# An antibody Fv against a Bacillus group-specific protein

The starting design was an antibody Fv, modelled with loops from both VH and VL resting against its target, a group-specific protein from Bacillus, or possibly one domain of it. All structures and binding effects described here came from calculation rather than experiment.

Target sequence: MAVYFVSYKLFKTPNYYNALHETLQSYEAWMYHQDTTLLLYTKESSKEIYNKLKPCIDDEDSLLIFRVRNDKEGWLAPESWEWINSAFDTKL

Starting design: VH: EVQLVESGGGLVQPGGSLRLSCAASGFTFSDYAMHWVRQAPGKGLEWVASILTLYNVIYYADSVKGRFTISADTSKNTAYLQMNSLRAEDTAVYYCARALDPYNPISAFAYWGQGTLVTVSS VL: DIQMTQSPSSLSASVGDRVTITCRASQSIGIIVAWYQQKPGKAPKLLIYSNSTLQSGVPSRFSGSRSGTDFTLTISSLQPEDFATYYCQQSNIFRPNSITFGQGTKVEIK

Structure prediction before any mutation:
Amino acid sequence: MAVYFVSYKLFKTPNYYNALHETLQSYEAWMYHQDTTLLLYTKESSKEIYNKLKPCIDDEDSLLIFRVRNDKEGWLAPESWEWINSAFDTKL
Amino acid sequence: EVQLVESGGGLVQPGGSLRLSCAASGFTFSDYAMHWVRQAPGKGLEWVASILTLYNVIYYADSVKGRFTISADTSKNTAYLQMNSLRAEDTAVYYCARALDPYNPISAFAYWGQGTLVTVSS
Amino acid sequence: DIQMTQSPSSLSASVGDRVTITCRASQSIGIIVAWYQQKPGKAPKLLIYSNSTLQSGVPSRFSGSRSGTDFTLTISSLQPEDFATYYCQQSNIFRPNSITFGQGTKVEIK
């Protein structure tokens, strides 16, 4: 299992992206952060994630995926930190 | 100031339908999860449904799947609960609640409305 | 769905007492817990979220903790305004469609 940081910019109205959000919500765990980013928890590689997400966005949109390690710092709500810490502590 | 006001409760016969509304103000409506929680007379709290419109997140408790539909109109800052095929066990005060933090459907329920009573009886 | 077993269902206590309420989850992975206070005829009020974080405006006599699948709300010195019913609520980062409340604990004046 790995944690990924996903960043996107979407230029169409939100209802164009139902397939994107359905795909993102199909992963083992996910946490939206602000309106342009989320964290994913999955066995998949960044390439496998990209291949599933790219068809769900428009050619004018942008999509960036990084695998992240447990080296983090920030100012977030406690529930966001609970997600982050649980995802890195879980051996699923 | 965050405010939530439920309406649409009343008396309805078994098998009937009712639509509840939760009028919201004081925050960016689409950014926060909205929840319906019910409480039967003299009983505990039961989560019913959740919606987070920004990401099209919609969830239901097993007890209401297929009978209830949660929806929202972001232009009116209002969440709805359409209740169909009502049963006596659906009799409860229905609360709407807003998540503490934006973007997170599992954030704790920080703000609550006053509740609206639904009575399902012959 | 994840089951939350809350205990006790009721208790009697005096002003100044230390009160402990426990919820046990049917599994431990990905669970986070919030605690609510409800007085008769009122909507619930959030006390504790993310297991142990105190909500703004809640007195410091309230605290939350976790040990494995056991989640605990403690009131260190019970006050007259604390006689109410208390509920735990679980959420799960791996099953976000699984939200459940404990059955409640009524705290009564002795």

Numbering runs sequentially along each chain. Binder residues are marked VH or VL, and unmarked residues belong to the target.

In CDR-H2, VH Tyr55 lay against His21 and Tyr32, with hydrogen bonds to Gln25 and the backbone of Gln34. VH Val57, VH Pro105 and VL Pro96 surrounded Trp30, on a target strand. From CDR-H3, VH Tyr103 reached Tyr32, Gln34 and Asp35, while VH Ser107 hydrogen-bonded to Glu79 and VH Asp101 sat near the same carboxylate. VL covered the helix running from Pro78 to Ser86, and VL Phe94 met Ala29 and Tyr41.

## CDR-H2, CDR-H3 and the light-chain rim

The first mutant had histidine in place of VH Tyr55 and tyrosine in place of VH Asp101. It was a better predicted binder than the start. The histidine kept the contacts with His21, Tyr32 and Gln25, though not the bond to Gln34. At VH 101, a negative charge beside Glu79 gave way to a ring lying against Ala77 and Pro78. Relief of repulsion and new nonpolar contact were plausible causes, but neither substitution was tested alone. This mutant became the working design.

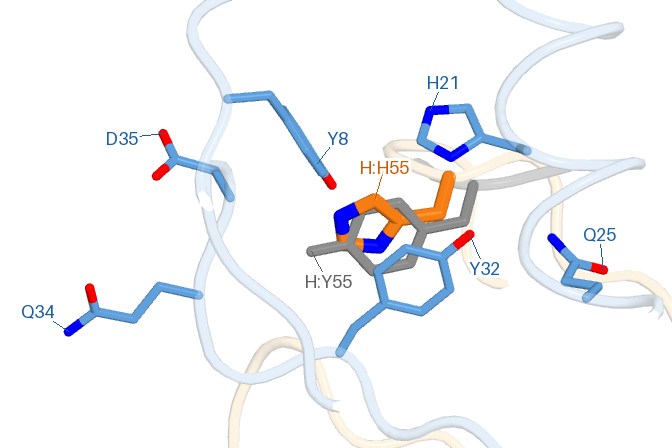
Histidine in place of VH Tyr55 near target His21, Gln25 and Tyr32, with the old side chain gray, the new one orange and target residues blue. These views use one predicted model apiece and draw its polar contacts as dashes; some don't hold up in repeat predictions, and the text doesn't count them.

Glutamine in place of VH Asn56, leucine in place of VH Tyr103 and methionine in place of VL Ile32 together gave a far poorer predicted binder. The asparagine had only grazed the target, but the tyrosine had covered His33, Gln34 and Asp35, and the isoleucine had met Glu79 and Glu82. The mutant could not be placed reliably on the target, so there were no new contacts to interpret.

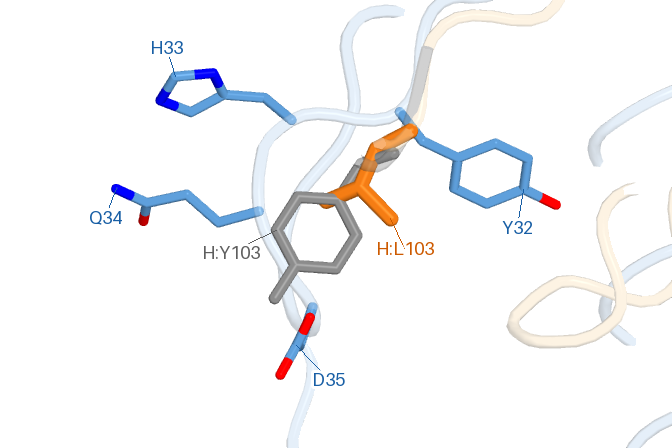
Leucine in place of VH Tyr103, with target Tyr32, His33, Gln34 and Asp35.

With phenylalanine in place of VH His55, glutamine in place of VH Val57 and threonine in place of VL Asn51, the Fv was a poorer predicted binder. Phenylalanine preserved the histidine's contacts and added Asp35, while VL 51 lost only a faint contact with Glu82. Glutamine, however, left Trp30 and Tyr32 for Gln25. Removing a nonpolar partner from those aromatic rings was the likeliest cost.

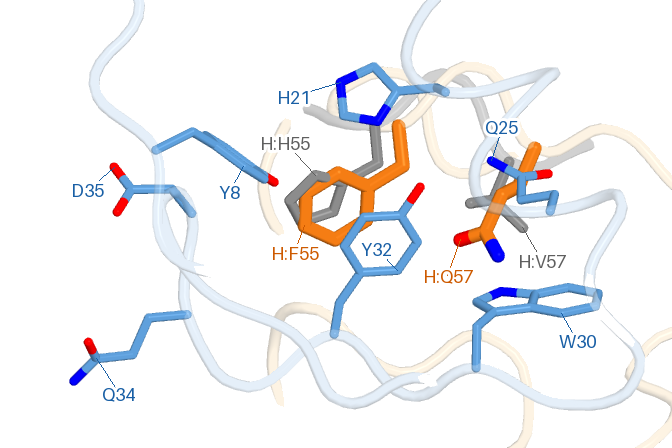
Phenylalanine in place of VH His55 and glutamine in place of VH Val57, with target His21, Gln25, Trp30 and Tyr32.

Histidine in place of VL Gly30 made neither a better nor a poorer predicted binder. Glycine had made no lasting contact, and the imidazole merely brushed Ser86, apparently too little to matter. The working design was retained.

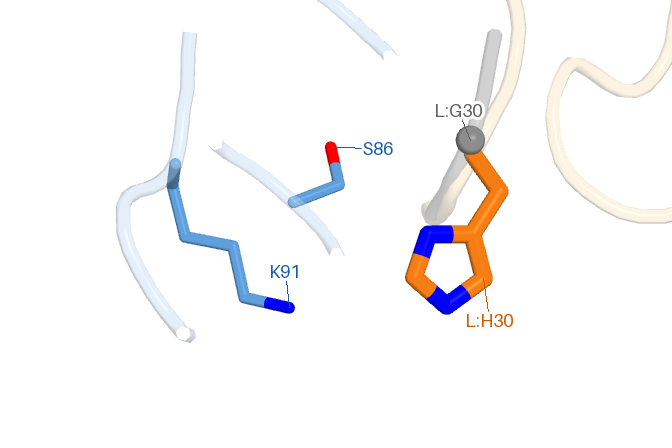
Histidine in place of VL Gly30, with target Ser86 and Lys91.

A mutant with arginine in place of both VH Tyr101 and VL Ser50 was a much poorer predicted binder. The original residues had lain along Ala77, Pro78 and Glu79, and no dependable binding arrangement emerged without them. Although positive charge might seem suited to Glu79, two long, charged side chains may have been hard to accommodate beside Pro78.

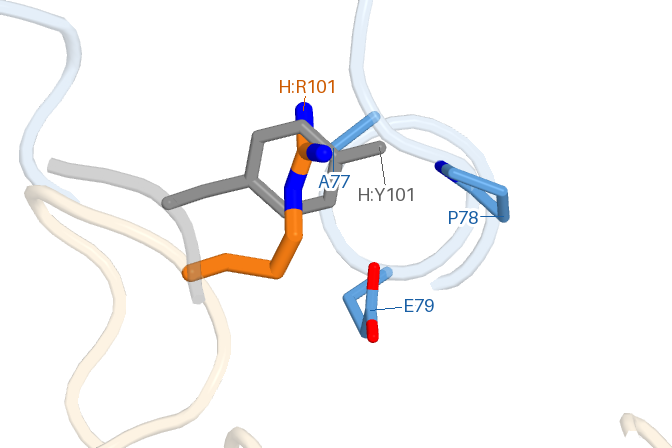
Arginine in place of VH Tyr101, with target Ala77, Pro78 and Glu79.

The next mutant combined isoleucine in place of VH Met34, histidine in place of VL Gly30 and tyrosine in place of VL Thr53. The result was a better predicted binder, which became the working design. Tyrosine rested against Pro78, which threonine had scarcely reached, and the histidine now met Thr90. VH 34 made no lasting target contact in either form. Aromatic rings pair well with proline, and the histidine alone had made little difference, so the tyrosine was a reasonable but unproven explanation.

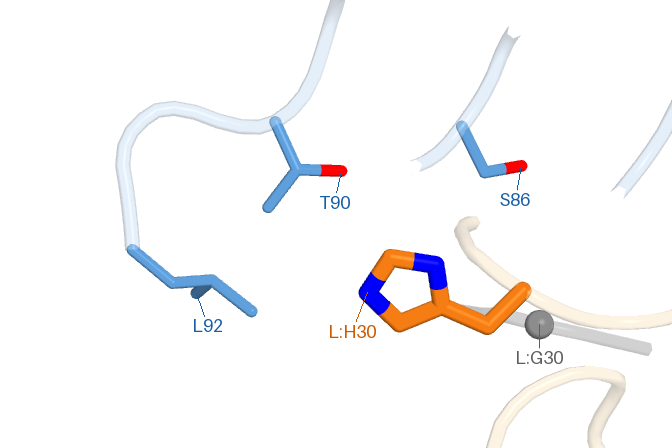
Histidine in place of VL Gly30, with target Ser86, Thr90 and Leu92.

## Around the Trp30 strand and the neighbouring helices

Proline in place of VH Leu54, phenylalanine in place of VH Tyr59 and glutamine in place of VL Ser50 produced a poorer predicted binder. Phenylalanine stayed on Trp30, and glutamine added a contact with Pro78 and a hydrogen bond to Glu82. VH 54 traded its contact with Asp35 for a backbone bond to His21, while VH Asn56 lost its bonds to Asn18 and Gln25. Proline restricts the backbone and may have reshaped CDR-H2, outweighing the contacts gained.

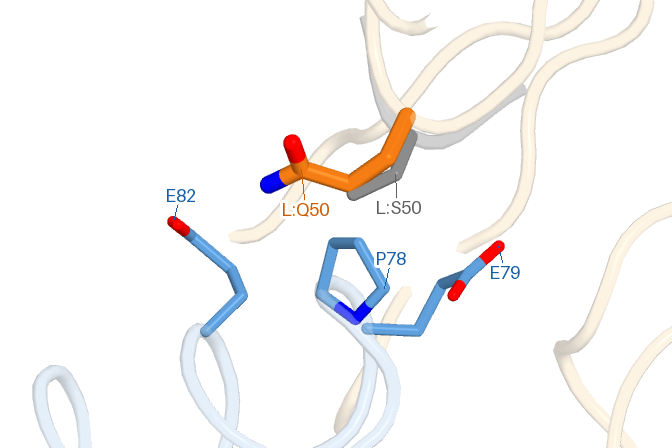
Glutamine in place of VL Ser50, with target Pro78, Glu79 and Glu82.

Leucine in place of VH Asn104 left the Fv an equally good predicted binder and was not carried forward. Asparagine had skimmed Met31, Tyr32 and Ser80, whereas leucine settled against Met31. This nonpolar pairing brought no evident advantage.

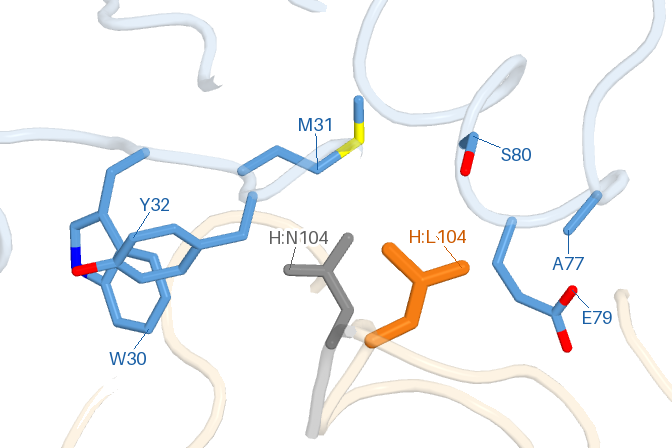
Leucine in place of VH Asn104, with target Met31, Tyr32, Ser80 and their neighbours.

Glutamate in place of VH Val57 made a poorer predicted binder. The side chain left Trp30 for Tyr32, and the neighbouring VH Asn56 lost its backbone bond to Gln25. Like glutamine earlier, glutamate failed to hold the indole contact, suggesting that this position needed a hydrocarbon side chain.

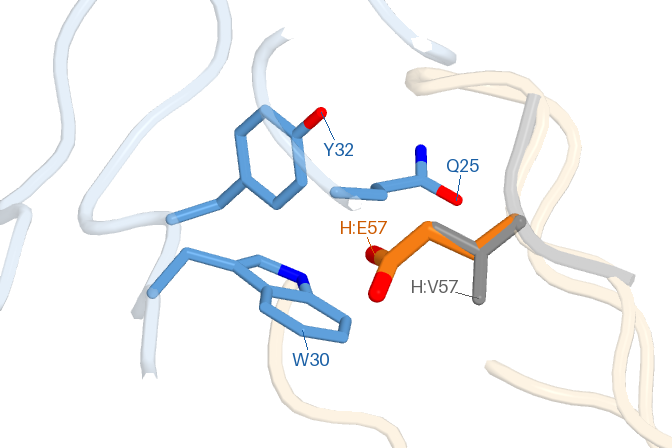
Glutamate in place of VH Val57, with target Gln25, Trp30 and Tyr32.

Pairing glutamate in place of VH Pro105 with phenylalanine in place of VL Tyr53 yielded a poorer predicted binder. Phenylalanine kept the contact with Pro78, but glutamate only grazed Trp30, against which proline had rested. CDR-H2 also lost its bonds to Asn18 and Gln25. The proline was the more likely loss, since it offered both a nonpolar surface and a constraint on CDR-H3.

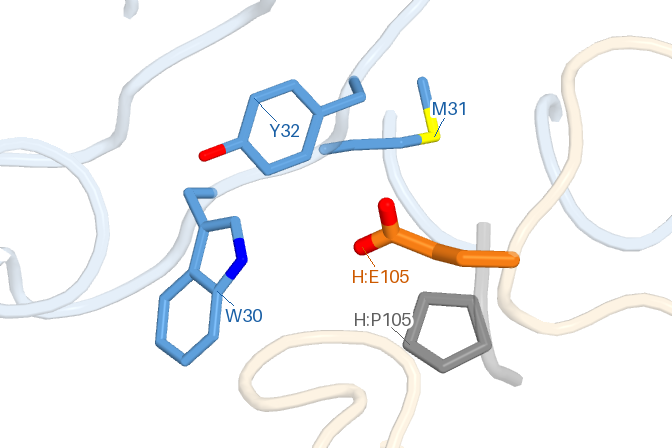
Glutamate in place of VH Pro105, with target Trp30, Met31 and Tyr32.

When valine stood in place of VL Ile93, the mutant was a comparable predicted binder. Both branched side chains lay against Glu82 and Trp83, so the extra carbon of isoleucine seemed dispensable. The working design kept its isoleucine.

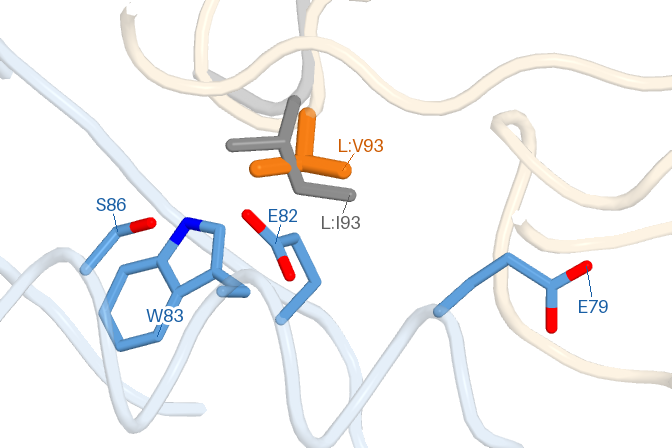
Valine in place of VL Ile93, with target Glu79, Glu82, Trp83 and Ser86.

Isoleucine in place of VH Val57 gave a better predicted binder. Like valine, it lay against Trp30, and elsewhere VH Tyr103 regained contact with Asp35. The slightly larger hydrocarbon probably fitted the indole more fully, consistent with the results for polar residues here. This single substitution was carried into the working design.

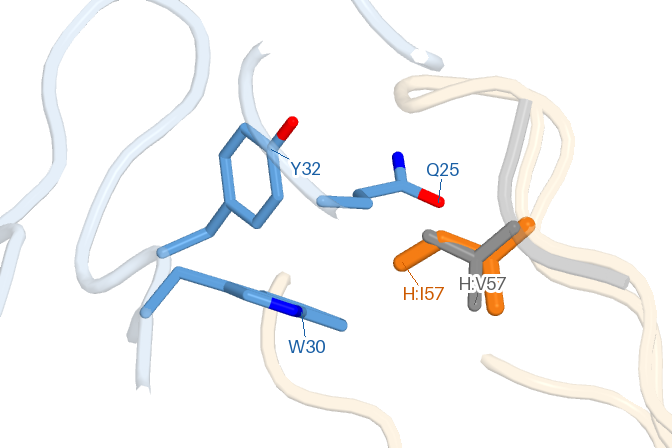
Isoleucine in place of VH Val57, with target Gln25, Trp30 and Tyr32.

## Contacts near Asp35, Glu79 and Trp83

A mutant carrying glycine in place of VH Asn104 and asparagine in place of VH Ser107 was a far poorer predicted binder. Glycine formed a backbone-to-backbone hydrogen bond with Tyr32, but the new asparagine touched Glu79 without reproducing serine's hydrogen bond. CDR-H2 lost its bonds to Asn18 and Gln25, and VH Asp31 came close to the like-charged Asp35. A looser CDR-H3 and the missing hydroxyl could both have contributed.

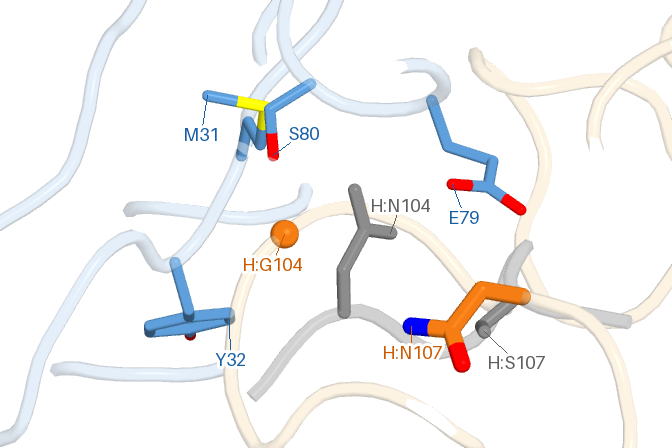
Glycine in place of VH Asn104 and asparagine in place of VH Ser107, with target Met31, Tyr32, Glu79 and Ser80.

With tyrosine in place of VL Ile32, the Fv became a poorer predicted binder. Tyrosine kept contact with Glu79 and added hydrogen bonding to its backbone and to Trp83. It gave up Glu82, however, and VH Tyr103 lost His33. The contacts did not clearly explain the result, though the ring may have been too bulky for this site.

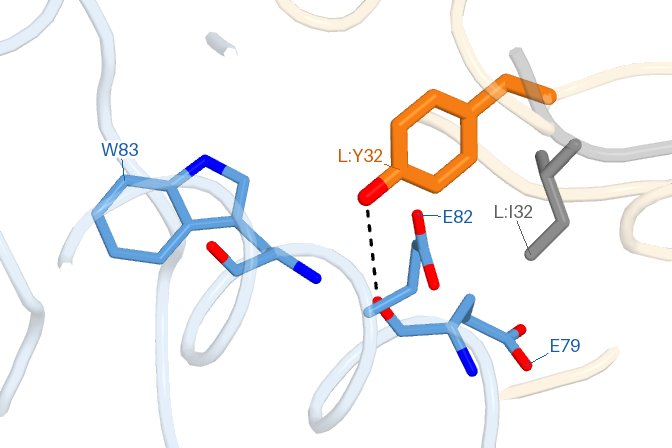
Tyrosine in place of VL Ile32, with target Glu79, Glu82 and Trp83.

Aspartate in place of both VH Leu54 and VH Ser107 made a much poorer predicted binder. Leucine had lain against Asp35, and serine had hydrogen-bonded to Glu79. Each was now a carboxylate facing another carboxylate, and CDR-H2 lost its bonds to Asn18 and Gln25. Charge repulsion was the natural explanation, although the two sites' shares could not be separated.

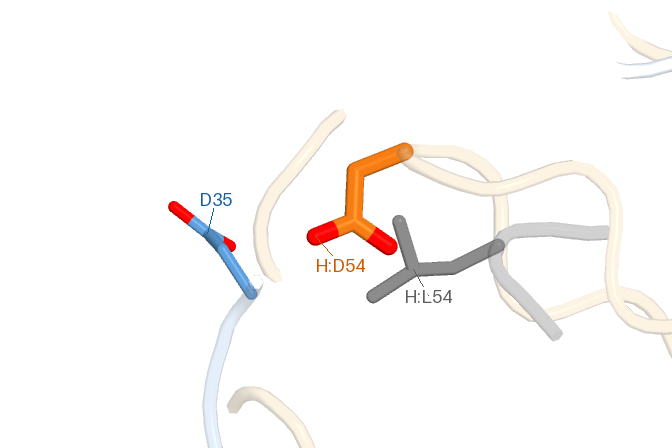
Aspartate in place of VH Leu54, with target Asp35.

Another mutant had aspartate in place of VH Tyr103 and tryptophan in place of VL Phe94. It was a far poorer predicted binder. Aspartate kept Gln34 but lost His33 and brought negative charge close to Asp35. Tryptophan retained Ala29, Tyr41 and Trp83, lost Ala87, and hydrogen-bonded to Ser86 and, through its backbone, to Trp30. The aspartate was the more obvious liability, but the larger ring might also have displaced the Fv, as CDR-H2 contacts shifted too.

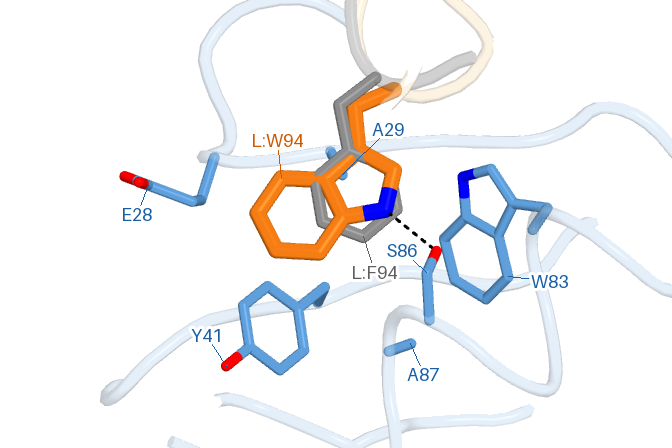
Tryptophan in place of VL Phe94, with target Ala29, Tyr41, Trp83, Ser86 and Ala87.

Serine in place of VH Asn56, together with lysine in place of VH Tyr59, gave an essentially equivalent predicted binder. Serine preserved the hydrogen bond to Asn18 and the contact with His21. Lysine made no lasting contact, but tyrosine had only brushed Trp30. VL Arg95 gained a salt bridge to Glu28 without evident overall benefit, and the working design stood.

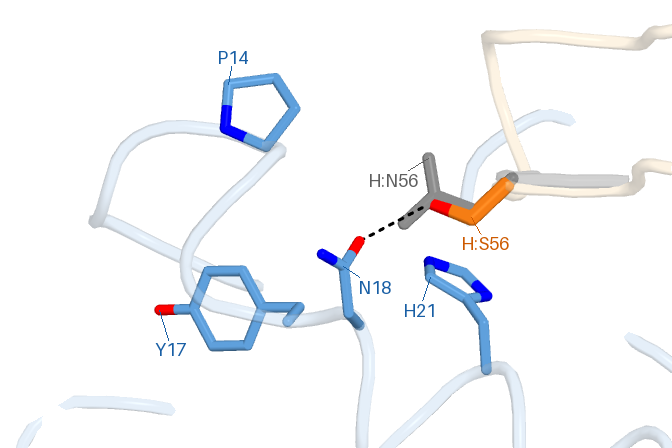
Serine in place of VH Asn56, with target Pro14, Tyr17, Asn18 and His21.

Combining tryptophan in place of VH Tyr101, arginine in place of VL Tyr53 and valine in place of VL Ile93 resulted in a much poorer predicted binder. Tryptophan kept Ala77 and Pro78 and added a hydrogen bond to Glu79, whereas arginine hardly reached Pro78. Valine kept its contacts and had been tolerated alone. Suspicion therefore fell on the lost ring at VL 53 or the extra bulk at VH 101.

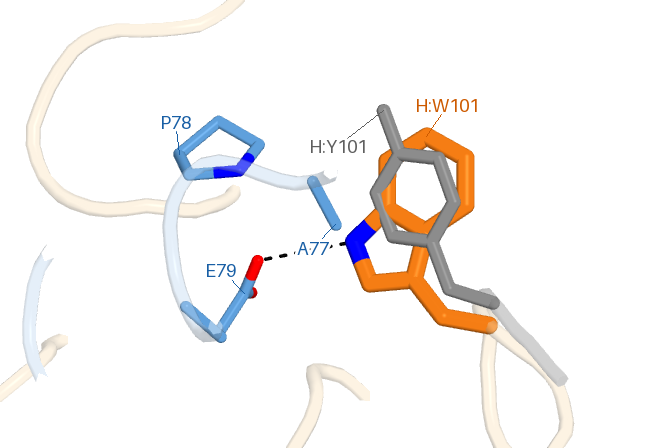
Tryptophan in place of VH Tyr101, with target Ala77, Pro78 and Glu79.

## The interface as a whole

The best design carried VH Ile34, VH His55, VH Ile57, VH Tyr101, VL His30 and VL Tyr53. It was a far better predicted binder than the start, although its interface was modelled with only moderate confidence.

Final design: VH: EVQLVESGGGLVQPGGSLRLSCAASGFTFSDYAIHWVRQAPGKGLEWVASILTLHNIIYYADSVKGRFTISADTSKNTAYLQMNSLRAEDTAVYYCARALYPYNPISAFAYWGQGTLVTVSS VL: DIQMTQSPSSLSASVGDRVTITCRASQSIHIIVAWYQQKPGKAPKLLIYSNSYLQSGVPSRFSGSRSGTDFTLTISSLQPEDFATYYCQQSNIFRPNSITFGQGTKVEIK

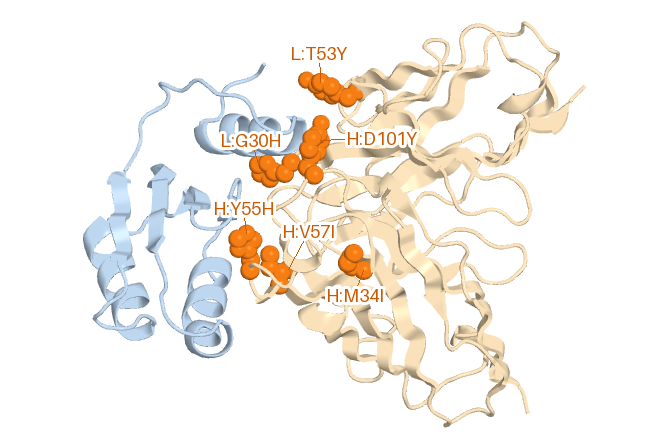
The whole final complex, with the target pale blue, the binder pale orange and side chains that differ from the start as orange spheres.

The predictions favored nonpolar cover for two target rings. Trp30 was best served by isoleucine at VH 57, the one gain traced to a single substitution, alongside VH Pro105 and VL Pro96. Pro78 suited tyrosines at VH 101 and VL 53, although both arrived with other changes. Along the adjoining helix, the favored design kept branched aliphatic residues at VL 32 and VL 93, with VL Phe94 spanning Ala29, Tyr41 and Trp83.

At the acidic sites, the predictions favored neutral partners: VH Ser107 and VL Ser50 hydrogen-bonding to Glu79, and VH Leu54, VH His55 and VH Tyr103 against Asp35. Asparagine or serine at VH 56 maintained the bond to Asn18. The predictions weighed against carboxylates near Asp35 or Glu79, polar replacements facing Trp30, arginines beside Pro78 and tyrosine at VL 32, even where the mutant gained a hydrogen bond.